# Fitting an antibody to the acidic face of an archaeal DUF3783 protein

How can a binder cover a surface where carboxylates lie beside exposed hydrophobic side chains? Burying nonpolar groups is favorable, but taking water away from a charge is costly unless a polar partner replaces it. This is the problem posed by our site on an archaeal DUF3783 domain-containing protein.

Target sequence: MMSSPKKVILLHNFDRAGYTKLVSALNSVGLSENTIVAVTTPVTLEWKVSDLIDELFSEDESLRKERQE

Starting antibody Fv: VH: QVQLKESGPGLVAPSQSLSITCTVSGLSTEHLLLNWVRQPPGKGLEWLGMIYFGDEKYYNSTLKSRLSISKDNSKSQIFLKMNSLQTIDDARYYCVRELYSGAALYYWGQGTLVTVSA VL: QAVVTQESALTTSPGETVTLTCRSSTGAITDNQLRNWVQEKPDHLFTGLIGALDVRNPGVPARFSGSLIGDKAALTITGAQTEDEAIYFCALRYGTGTVFGGGTKLTVL

The two are predicted to dock like this:
Amino acid sequence: MMSSPKKVILLHNFDRAGYTKLVSALNSVGLSENTIVAVTTPVTLEWKVSDLIDELFSEDESLRKERQE
Amino acid sequence: QVQLKESGPGLVAPSQSLSITCTVSGLSTEHLLLNWVRQPPGKGLEWLGMIYFGDEKYYNSTLKSRLSISKDNSKSQIFLKMNSLQTIDDARYYCVRELYSGAALYYWGQGTLVTVSA
Amino acid sequence: QAVVTQESALTTSPGETVTLTCRSSTGAITDNQLRNWVQEKPDHLFTGLIGALDVRNPGVPARFSGSLIGDKAALTITGAQTEDEAIYFCALRYGTGTVFGGGTKLTVL
Repeated sequence: MMSSPKKVILLHNFDRAGYTKLVSALNSVGLSENTIVAVTTPVTLEWKVSDLIDELFSEDESLRKERQE
Repeated sequence: QVQLKESGPGLVAPSQSLSITCTVSGLSTEHLLLNWVRQPPGKGLEWLGMIYFGDEKYYNSTLKSRLSISKDNSKSQIFLKMNSLQTIDDARYYCVRELYSGAALYYWGQGTLVTVSA
Repeated sequence: QAVVTQESALTTSPGETVTLTCRSSTGAITDNQLRNWVQEKPDHLFTGLIGALDVRNPGVPARFSGSLIGDKAALTITGAQTEDEAIYFCALRYGTGTVFGGGTKLTVL
């Protein structure tokens, strides 16, 4: 049961330092647990954004269920 | 909870076709990203291919003419087919769950051993 | 075809920091080329560890980290433990395909 919609951040052309800073900032403001952070690939860059977001939500749900069991 | 289990023929004669099934439990295969990887005895890993949403497929370019990946969501199964087997195809074959978010090779099945006997 | 090269073997001790490396025959490895570091333990137990941008897979201990050092990708284990004795493979992306390195056998004595 979700009280608010999940959020998605797609990272394109980030390096390690940028990724680390972003994740730290999300943590510090309390946004990490309801935000999916994903990295684009040459394959996913060719997809409709809506398709990628749908698959990211499906993946997040499956990982959440795995942790509960 | 999520399990991937490979099953295959074990022993195969040269020039025949290989068919391996990855049976998935605890997760819907409709949205599953799955990779196939093999490890020849005493050697390293070789990536064979992958299947993405919408049945989009990618194959190892050196093996592409011999490979086919498919799935049956109603049975929670993903299939690897390889034609024209030779002894160089001896290996343990794995199905591997990939994550969309980081393109990581996250969870590996136990693998199934295939031997091509001359 | 690209060749991915790793040290064949390394030895460390419990509590020490050890770094494994991965080199591409095509040039310097970029952050988006590293697909995963994979751990193999007996008997054929494979676990994905670290992907692009040093992202750890769920459940992977914090002592494992990835980086780029010069032209190479690196896996660092900070404070190695005896259970870290394993074979480690890097997997690099080339377009839509993936190539694994030959693997590094890490011994923890």

All structures and binding effects described here are computed predictions, not experimental measurements. Numbering runs sequentially along each chain. Antibody residues are labelled heavy or light, and each round is compared with the reference, the best design so far.

## The helix around target Glu55

Round 1 tries heavy His31Tyr + light Gly95His, which ranks far worse than the starting design. In the reference, heavy His31 hydrogen-bonds to target Glu55 and rests against Ser58, while light Gly95 grazes target Pro42. The variant cannot be placed reliably on the target, so its contacts offer no explanation.

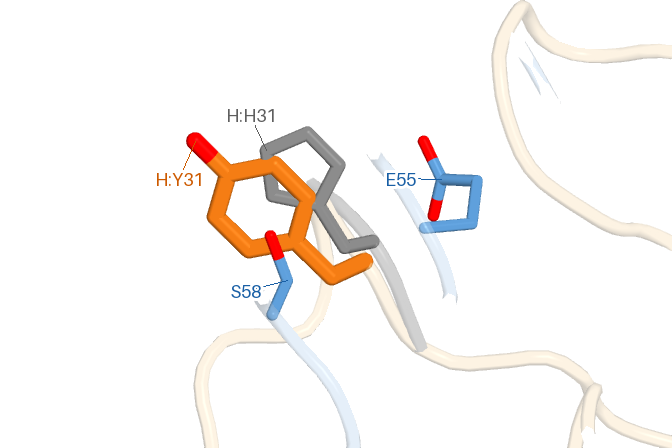
Heavy His31Tyr beside target Glu55 and Ser58, with the old side chain gray, the new one orange and target residues blue. Here and below, any dashes link polar atoms that lie close in one sampled model; a bond that most other predictions lack is treated as absent in the text.

In round 2, heavy Phe53Arg + light Asn32Thr is predicted to boost binding, and the pair enters the reference. Heavy Phe53 lies against target Trp47, Asp51 and Glu55 without answering their charges. Arginine still packs against Trp47, forms salt bridges with Asp51 and Glu55, and hydrogen-bonds to the Asp51 backbone.

Light residue 32 has no stable contact before or after, so the arginine is the likelier cause, though it is not tested alone. The gain comes despite a lost salt bridge between light Asp31 and target Arg16.

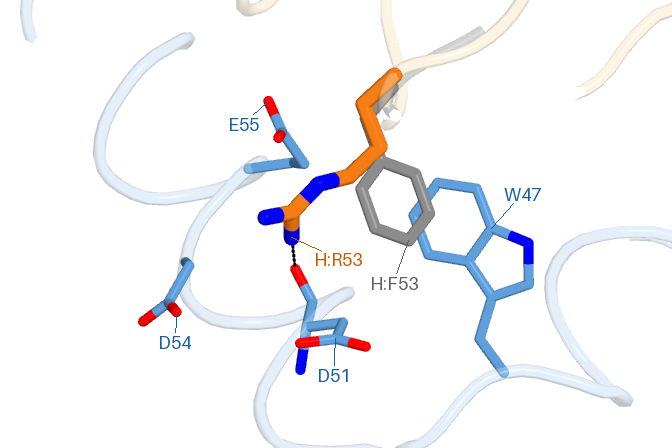
Heavy Phe53Arg with target Trp47, Asp51, Asp54 and Glu55.

Round 3 brings heavy His31Trp + Leu99His + Ser101Tyr, and predicted binding is far weaker. In the reference, heavy Leu99 covers target Glu59 and Leu63, while heavy Ser101 hydrogen-bonds to Glu59 and pairs backbone to backbone with target Val39. Larger rings may crowd this close fit, but no trustworthy complex emerges to show it.

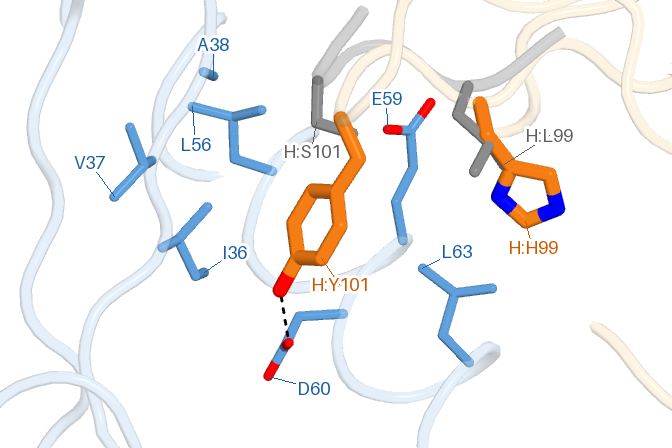
Heavy Ser101Tyr and Leu99His near target Ala38, Glu59 and Leu63.

Heavy Arg53Asn + heavy Tyr58Trp + light Arg93Lys ranks far worse in round 4. Heavy Asn53 keeps contact with target Trp47 but gives up the salt bridges, and the hydrogen bond from heavy Glu56 to Trp47 also goes. Heavy Trp58 gains target Pro42, while light Lys93 loses target Thr41. The result fits the idea that heavy position 53 benefits from reach and positive charge.

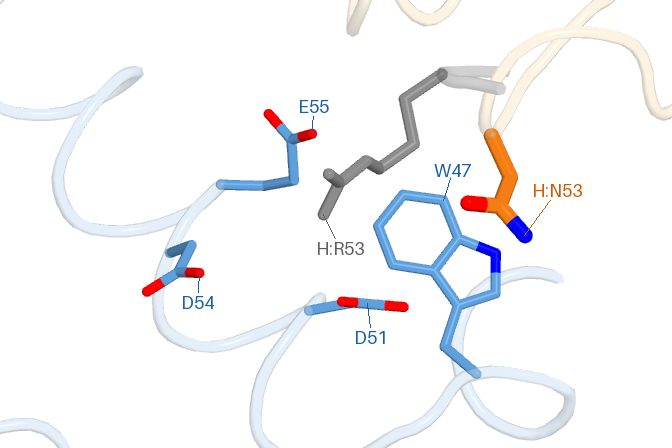
Heavy Arg53Asn facing target Trp47, Asp51 and Glu55.

## The loop around target Asp15

With heavy Glu30Asn + heavy Glu98Gln + light Asp31Lys in round 5, predicted binding is stronger, and all three edits carry forward. Light Asp31 sits against target Asp15, acid beside acid, whereas lysine makes a salt bridge there. The heavy glutamates have no stable contacts, and their neutral replacements only brush target Glu55 and Glu59. Elsewhere, light Thr32 gains target Asn13 and light Arg93 loses target Pro42.

Each edit removes a negative charge, which plausibly eases repulsion from an acidic surface. Electrostatics acts at a distance, so even residues with little direct contact can matter.

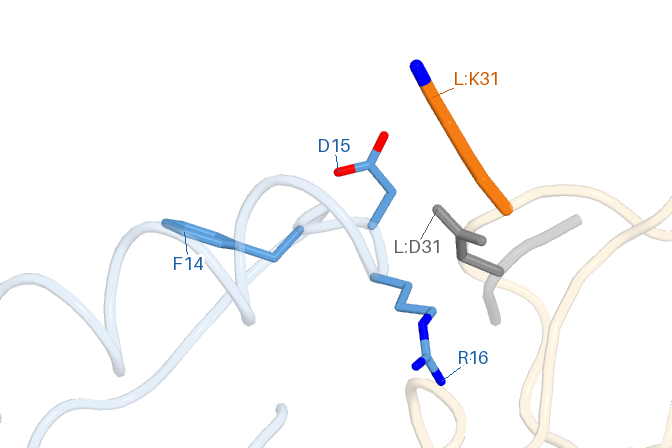
Light Asp31Lys beside target Phe14, Asp15 and Arg16.

## Target Val43, Trp47 and the neighboring strand

Round 6 pairs heavy Tyr100Phe + light Gly95Leu and ranks worse than this new reference. Heavy Phe100 preserves the tyrosine's contacts and adds packing against target Glu59, while light Leu95 finds no lasting partner. Nearby, heavy Tyr52 shifts from target Val43 to Glu55, and heavy Arg53 loses its hold on target Trp47 and the Asp51 backbone. The cost may therefore lie in disturbed neighbors.

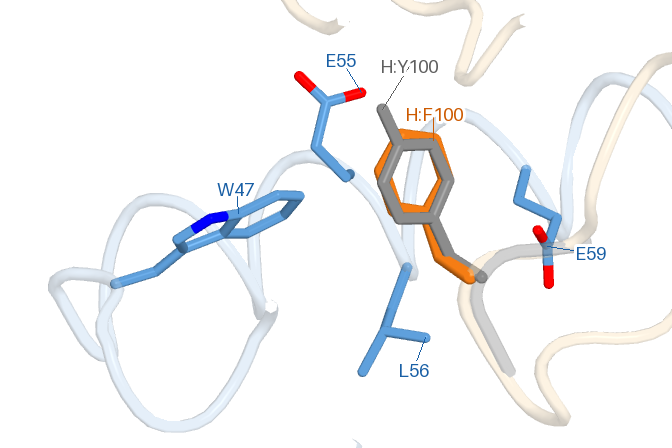
Heavy Tyr100Phe among target Trp47, Glu55, Leu56 and Glu59.

In round 7, heavy Leu32Ile + heavy Tyr52Asp + light Thr30Ser is predicted to diminish binding greatly. Of the original residues, only heavy Tyr52 steadily touches the target, covering Val43 and Trp47. The variant's binding geometry is uncertain, but a carboxylate is a poor chemical substitute on such a nonpolar patch.

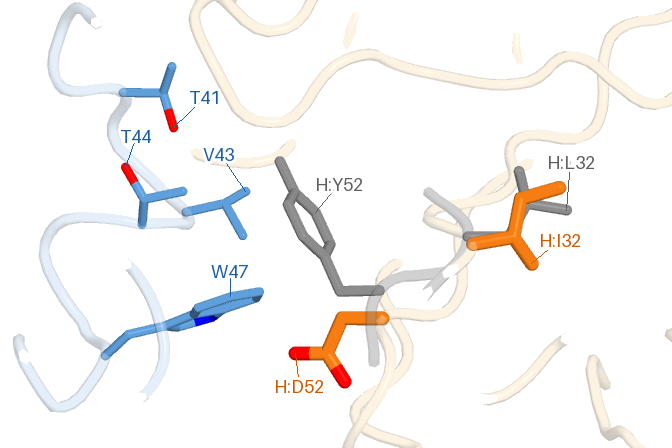
Heavy Tyr52Asp and Leu32Ile with target Val43, Thr44 and Trp47.

Heavy Ser101Met + light Asp54Gln + light Val55Asp ranks far worse in round 8. Heavy Met101 keeps the backbone hydrogen bonds and reaches target Ile36, but lacks the hydroxyl that bonds to target Glu59. Light Asp55 puts a charge against target Tyr19, where valine offers a nonpolar surface. Either mismatch could outweigh the added packing.

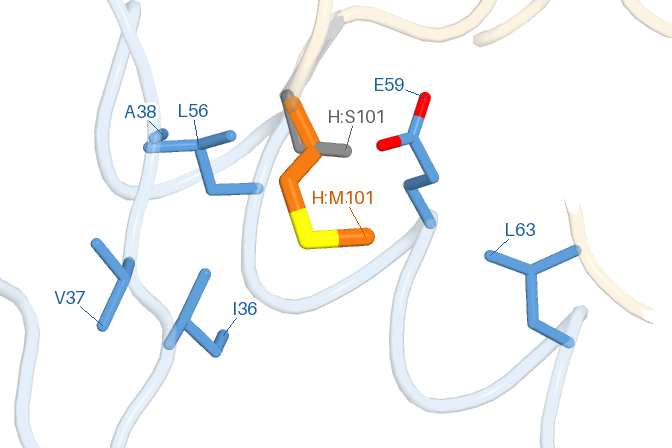
Heavy Ser101Met near target Ile36, Ala38 and Glu59.

Round 9 tests heavy Tyr52Asp + light Val55Ile, and predicted binding is much weaker. Light Ile55 rests on target Tyr19 just as valine does. Heavy Asp52 still touches target Trp47 but loses Val43, and heavy Glu56 no longer hydrogen-bonds to Trp47. Because the light edit is so conservative, suspicion falls mainly on the aspartate.

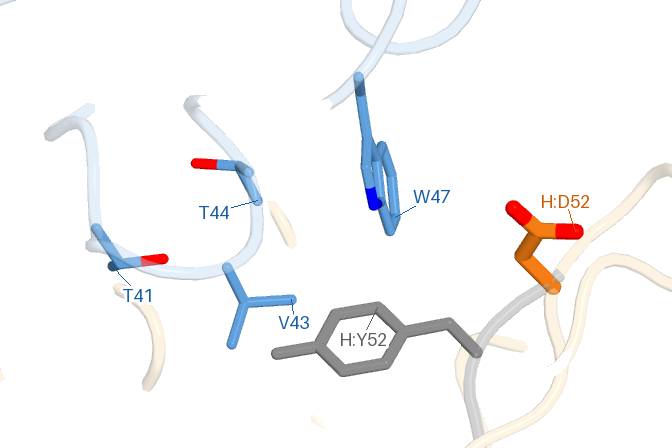
Heavy Tyr52Asp beside target Val43 and Trp47.

## Target Glu59, Leu63 and their surroundings

For round 10, heavy Leu99Trp + heavy Tyr100Asn + light Asp54Glu is predicted to diminish binding sharply. The edits enlarge the residue over target Glu59 and Leu63, remove the ring against target Trp47 and Glu55, and lengthen a residue whose backbone bonds to target Arg16. Without a dependable model of the complex, their effects cannot be traced.

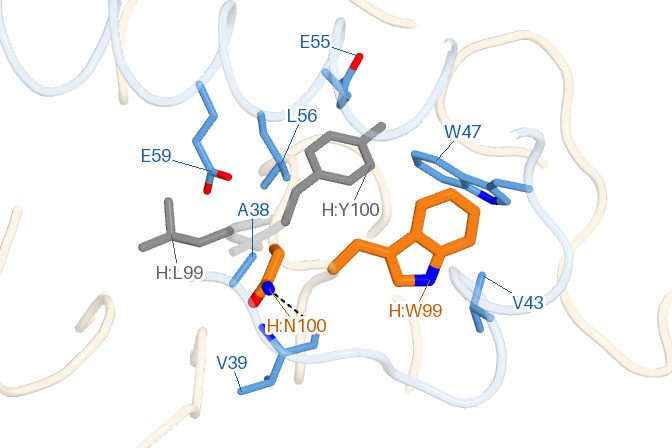
Heavy Tyr100Asn and Leu99Trp with target Trp47, Glu55 and Glu59.

Round 11, heavy Tyr58Pro + Leu99Ile + Ala103Ser, ranks worse. Heavy Pro58 scarcely reaches target Val43, heavy Ile99 keeps target Glu59 but loses Leu63, and heavy Ser103 only skims the surface. The salt bridge from light Lys31 also disappears. Thinner hydrophobic packing is a reasonable explanation, and even isomers such as leucine and isoleucine need not fill the same space.

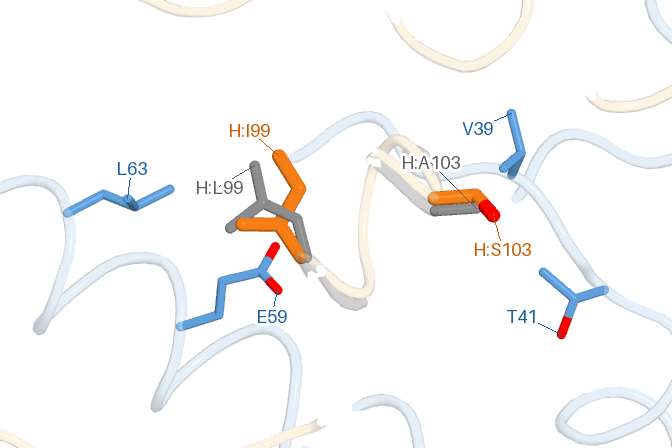
Heavy Leu99Ile and Ala103Ser near target Val39, Thr41, Glu59 and Leu63.

With heavy Leu32Ile + Tyr52Asp + Tyr106Ala in round 12, predicted binding is far weaker. Besides the ring over target Val43 and Trp47, this removes the one that heavy Tyr106 lays against target Leu63. No reliable bound arrangement is found, possibly because both patches are uncovered.

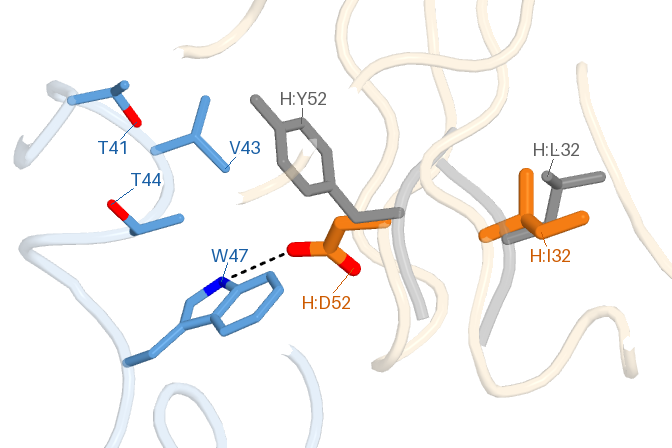
Heavy Tyr52Asp and Leu32Ile near target Thr41, Val43 and Trp47.

## The flanks at target Tyr19 and Glu66

Heavy Ser101Leu + heavy Tyr106Arg + light Leu53Trp ranks far worse in round 13. In the reference, light Leu53 nestles among target Phe14, Asp15, Tyr19 and Val39, where tryptophan may not fit. The heavy edits remove the hydroxyl serving target Glu59 and the ring on Leu63. These remain guesses, since the variant's placement is unresolved.

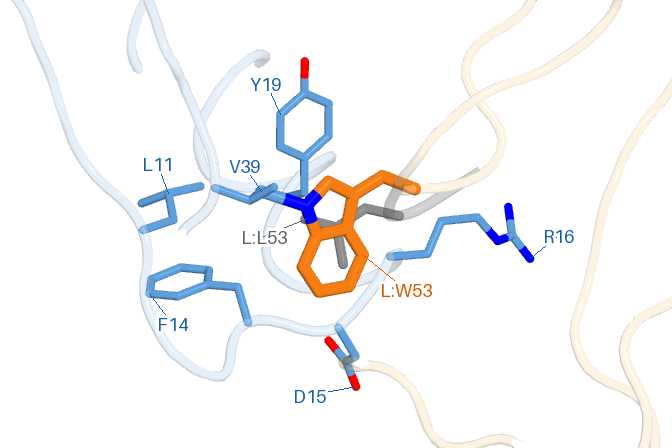
Light Leu53Trp among target Phe14, Asp15, Tyr19 and Val39.

Round 14 combines heavy Arg97His + light Asp54Tyr and is predicted to diminish binding greatly. Heavy Arg97 hydrogen-bonds to target Ser62 and forms a salt bridge with Glu66, roles that a shorter, mostly neutral histidine is unlikely to fill. Light Tyr54 also adds bulk near target Arg16. The prediction settles on no credible complex.

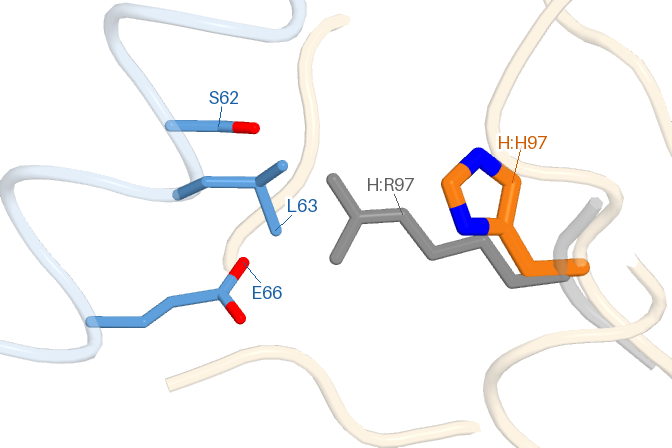
Heavy Arg97His, overlaid on the earlier design's pose, with target Ser62, Leu63 and Glu66.

## From target Val39 to the Asp15 loop

In round 15, heavy Met50Phe + light Ala52Phe makes predicted binding much weaker. Heavy Phe50 packs against target Val43, which methionine hardly reaches, and light Phe52 keeps alanine's contact with target Val39. However, heavy Arg53 and Glu56 both lose target Trp47, suggesting that the added bulk displaces useful interactions.

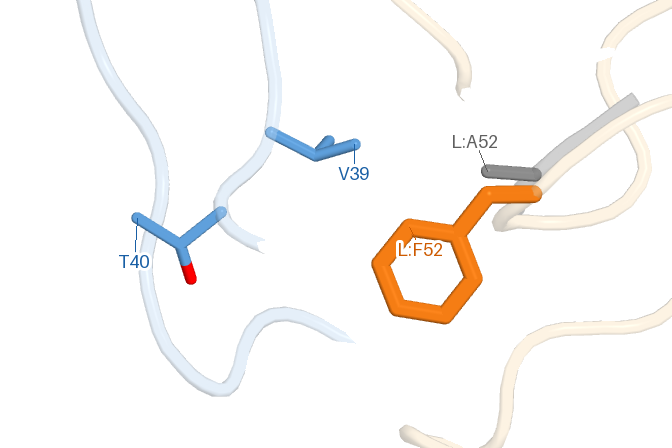
Light Ala52Phe beside target Val39 and Thr40.

Round 16 applies heavy Tyr52Asp + heavy Gln98Glu + light Lys31Asp, which ranks far worse. Light Asp31 exchanges the salt bridge with target Asp15 for one with Arg16. Heavy Asp52 again loses target Val43, and heavy Glu98 has no stable contact. The new salt bridge apparently cannot offset lost packing and added negative charge.

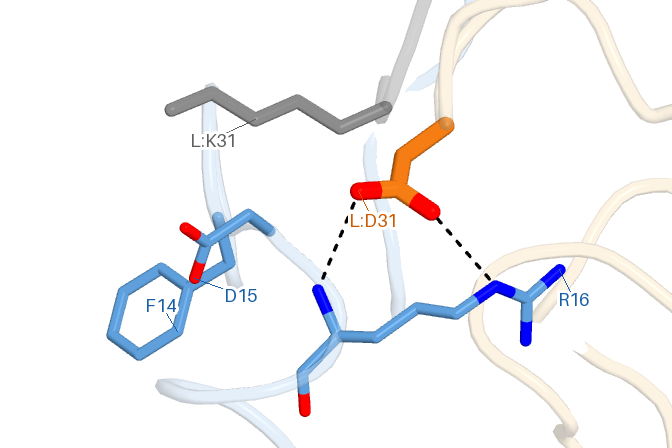
Light Lys31Asp with target Phe14, Asp15 and Arg16.

## The whole interface

The best design is the reference from round 5, carrying heavy Glu30Asn + Phe53Arg + Glu98Gln and light Asp31Lys + Asn32Thr. It ranks far better than the start, and its interface is modelled with confidence.

Final sequence: VH: QVQLKESGPGLVAPSQSLSITCTVSGLSTNHLLLNWVRQPPGKGLEWLGMIYRGDEKYYNSTLKSRLSISKDNSKSQIFLKMNSLQTIDDARYYCVRQLYSGAALYYWGQGTLVTVSA VL: QAVVTQESALTTSPGETVTLTCRSSTGAITKTQLRNWVQEKPDHLFTGLIGALDVRNPGVPARFSGSLIGDKAALTITGAQTEDEAIYFCALRYGTGTVFGGGTKLTVL

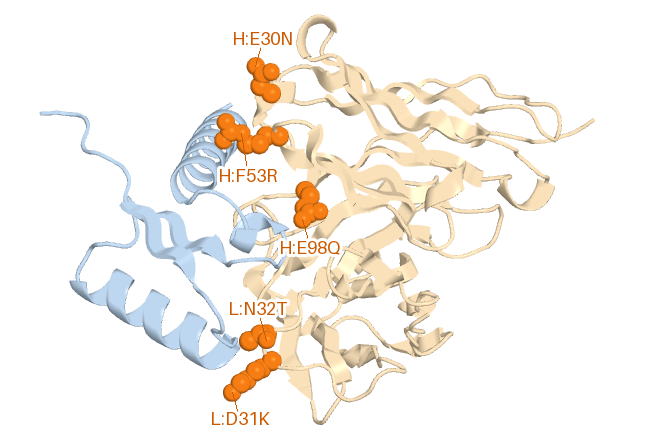
The final complex, with the target pale blue, the binder pale orange and side chains that differ from the start as orange spheres.

The predictions favor a binder that answers the target's acids, although every edit comes in combination, so individual preferences are inferences. Long, positive side chains suit heavy 53 opposite target Asp51 and Glu55, heavy 97 opposite Glu66, and light 31 opposite Asp15. Neutral amides suit heavy 30 and 98.

They also favor keeping tyrosines at heavy 52, 58, 100 and 106, and moderate aliphatic side chains at heavy 99 and light 53 and 55. Heavy His31, Ser101 and Glu56 supply hydrogen bonds worth preserving, the last showing that an acid with a suitable partner can stay.

The changes to avoid are carboxylates against nonpolar patches, extra bulk at small residues such as heavy Ser101 and light Ala52, and new packing that costs existing contacts around target Trp47.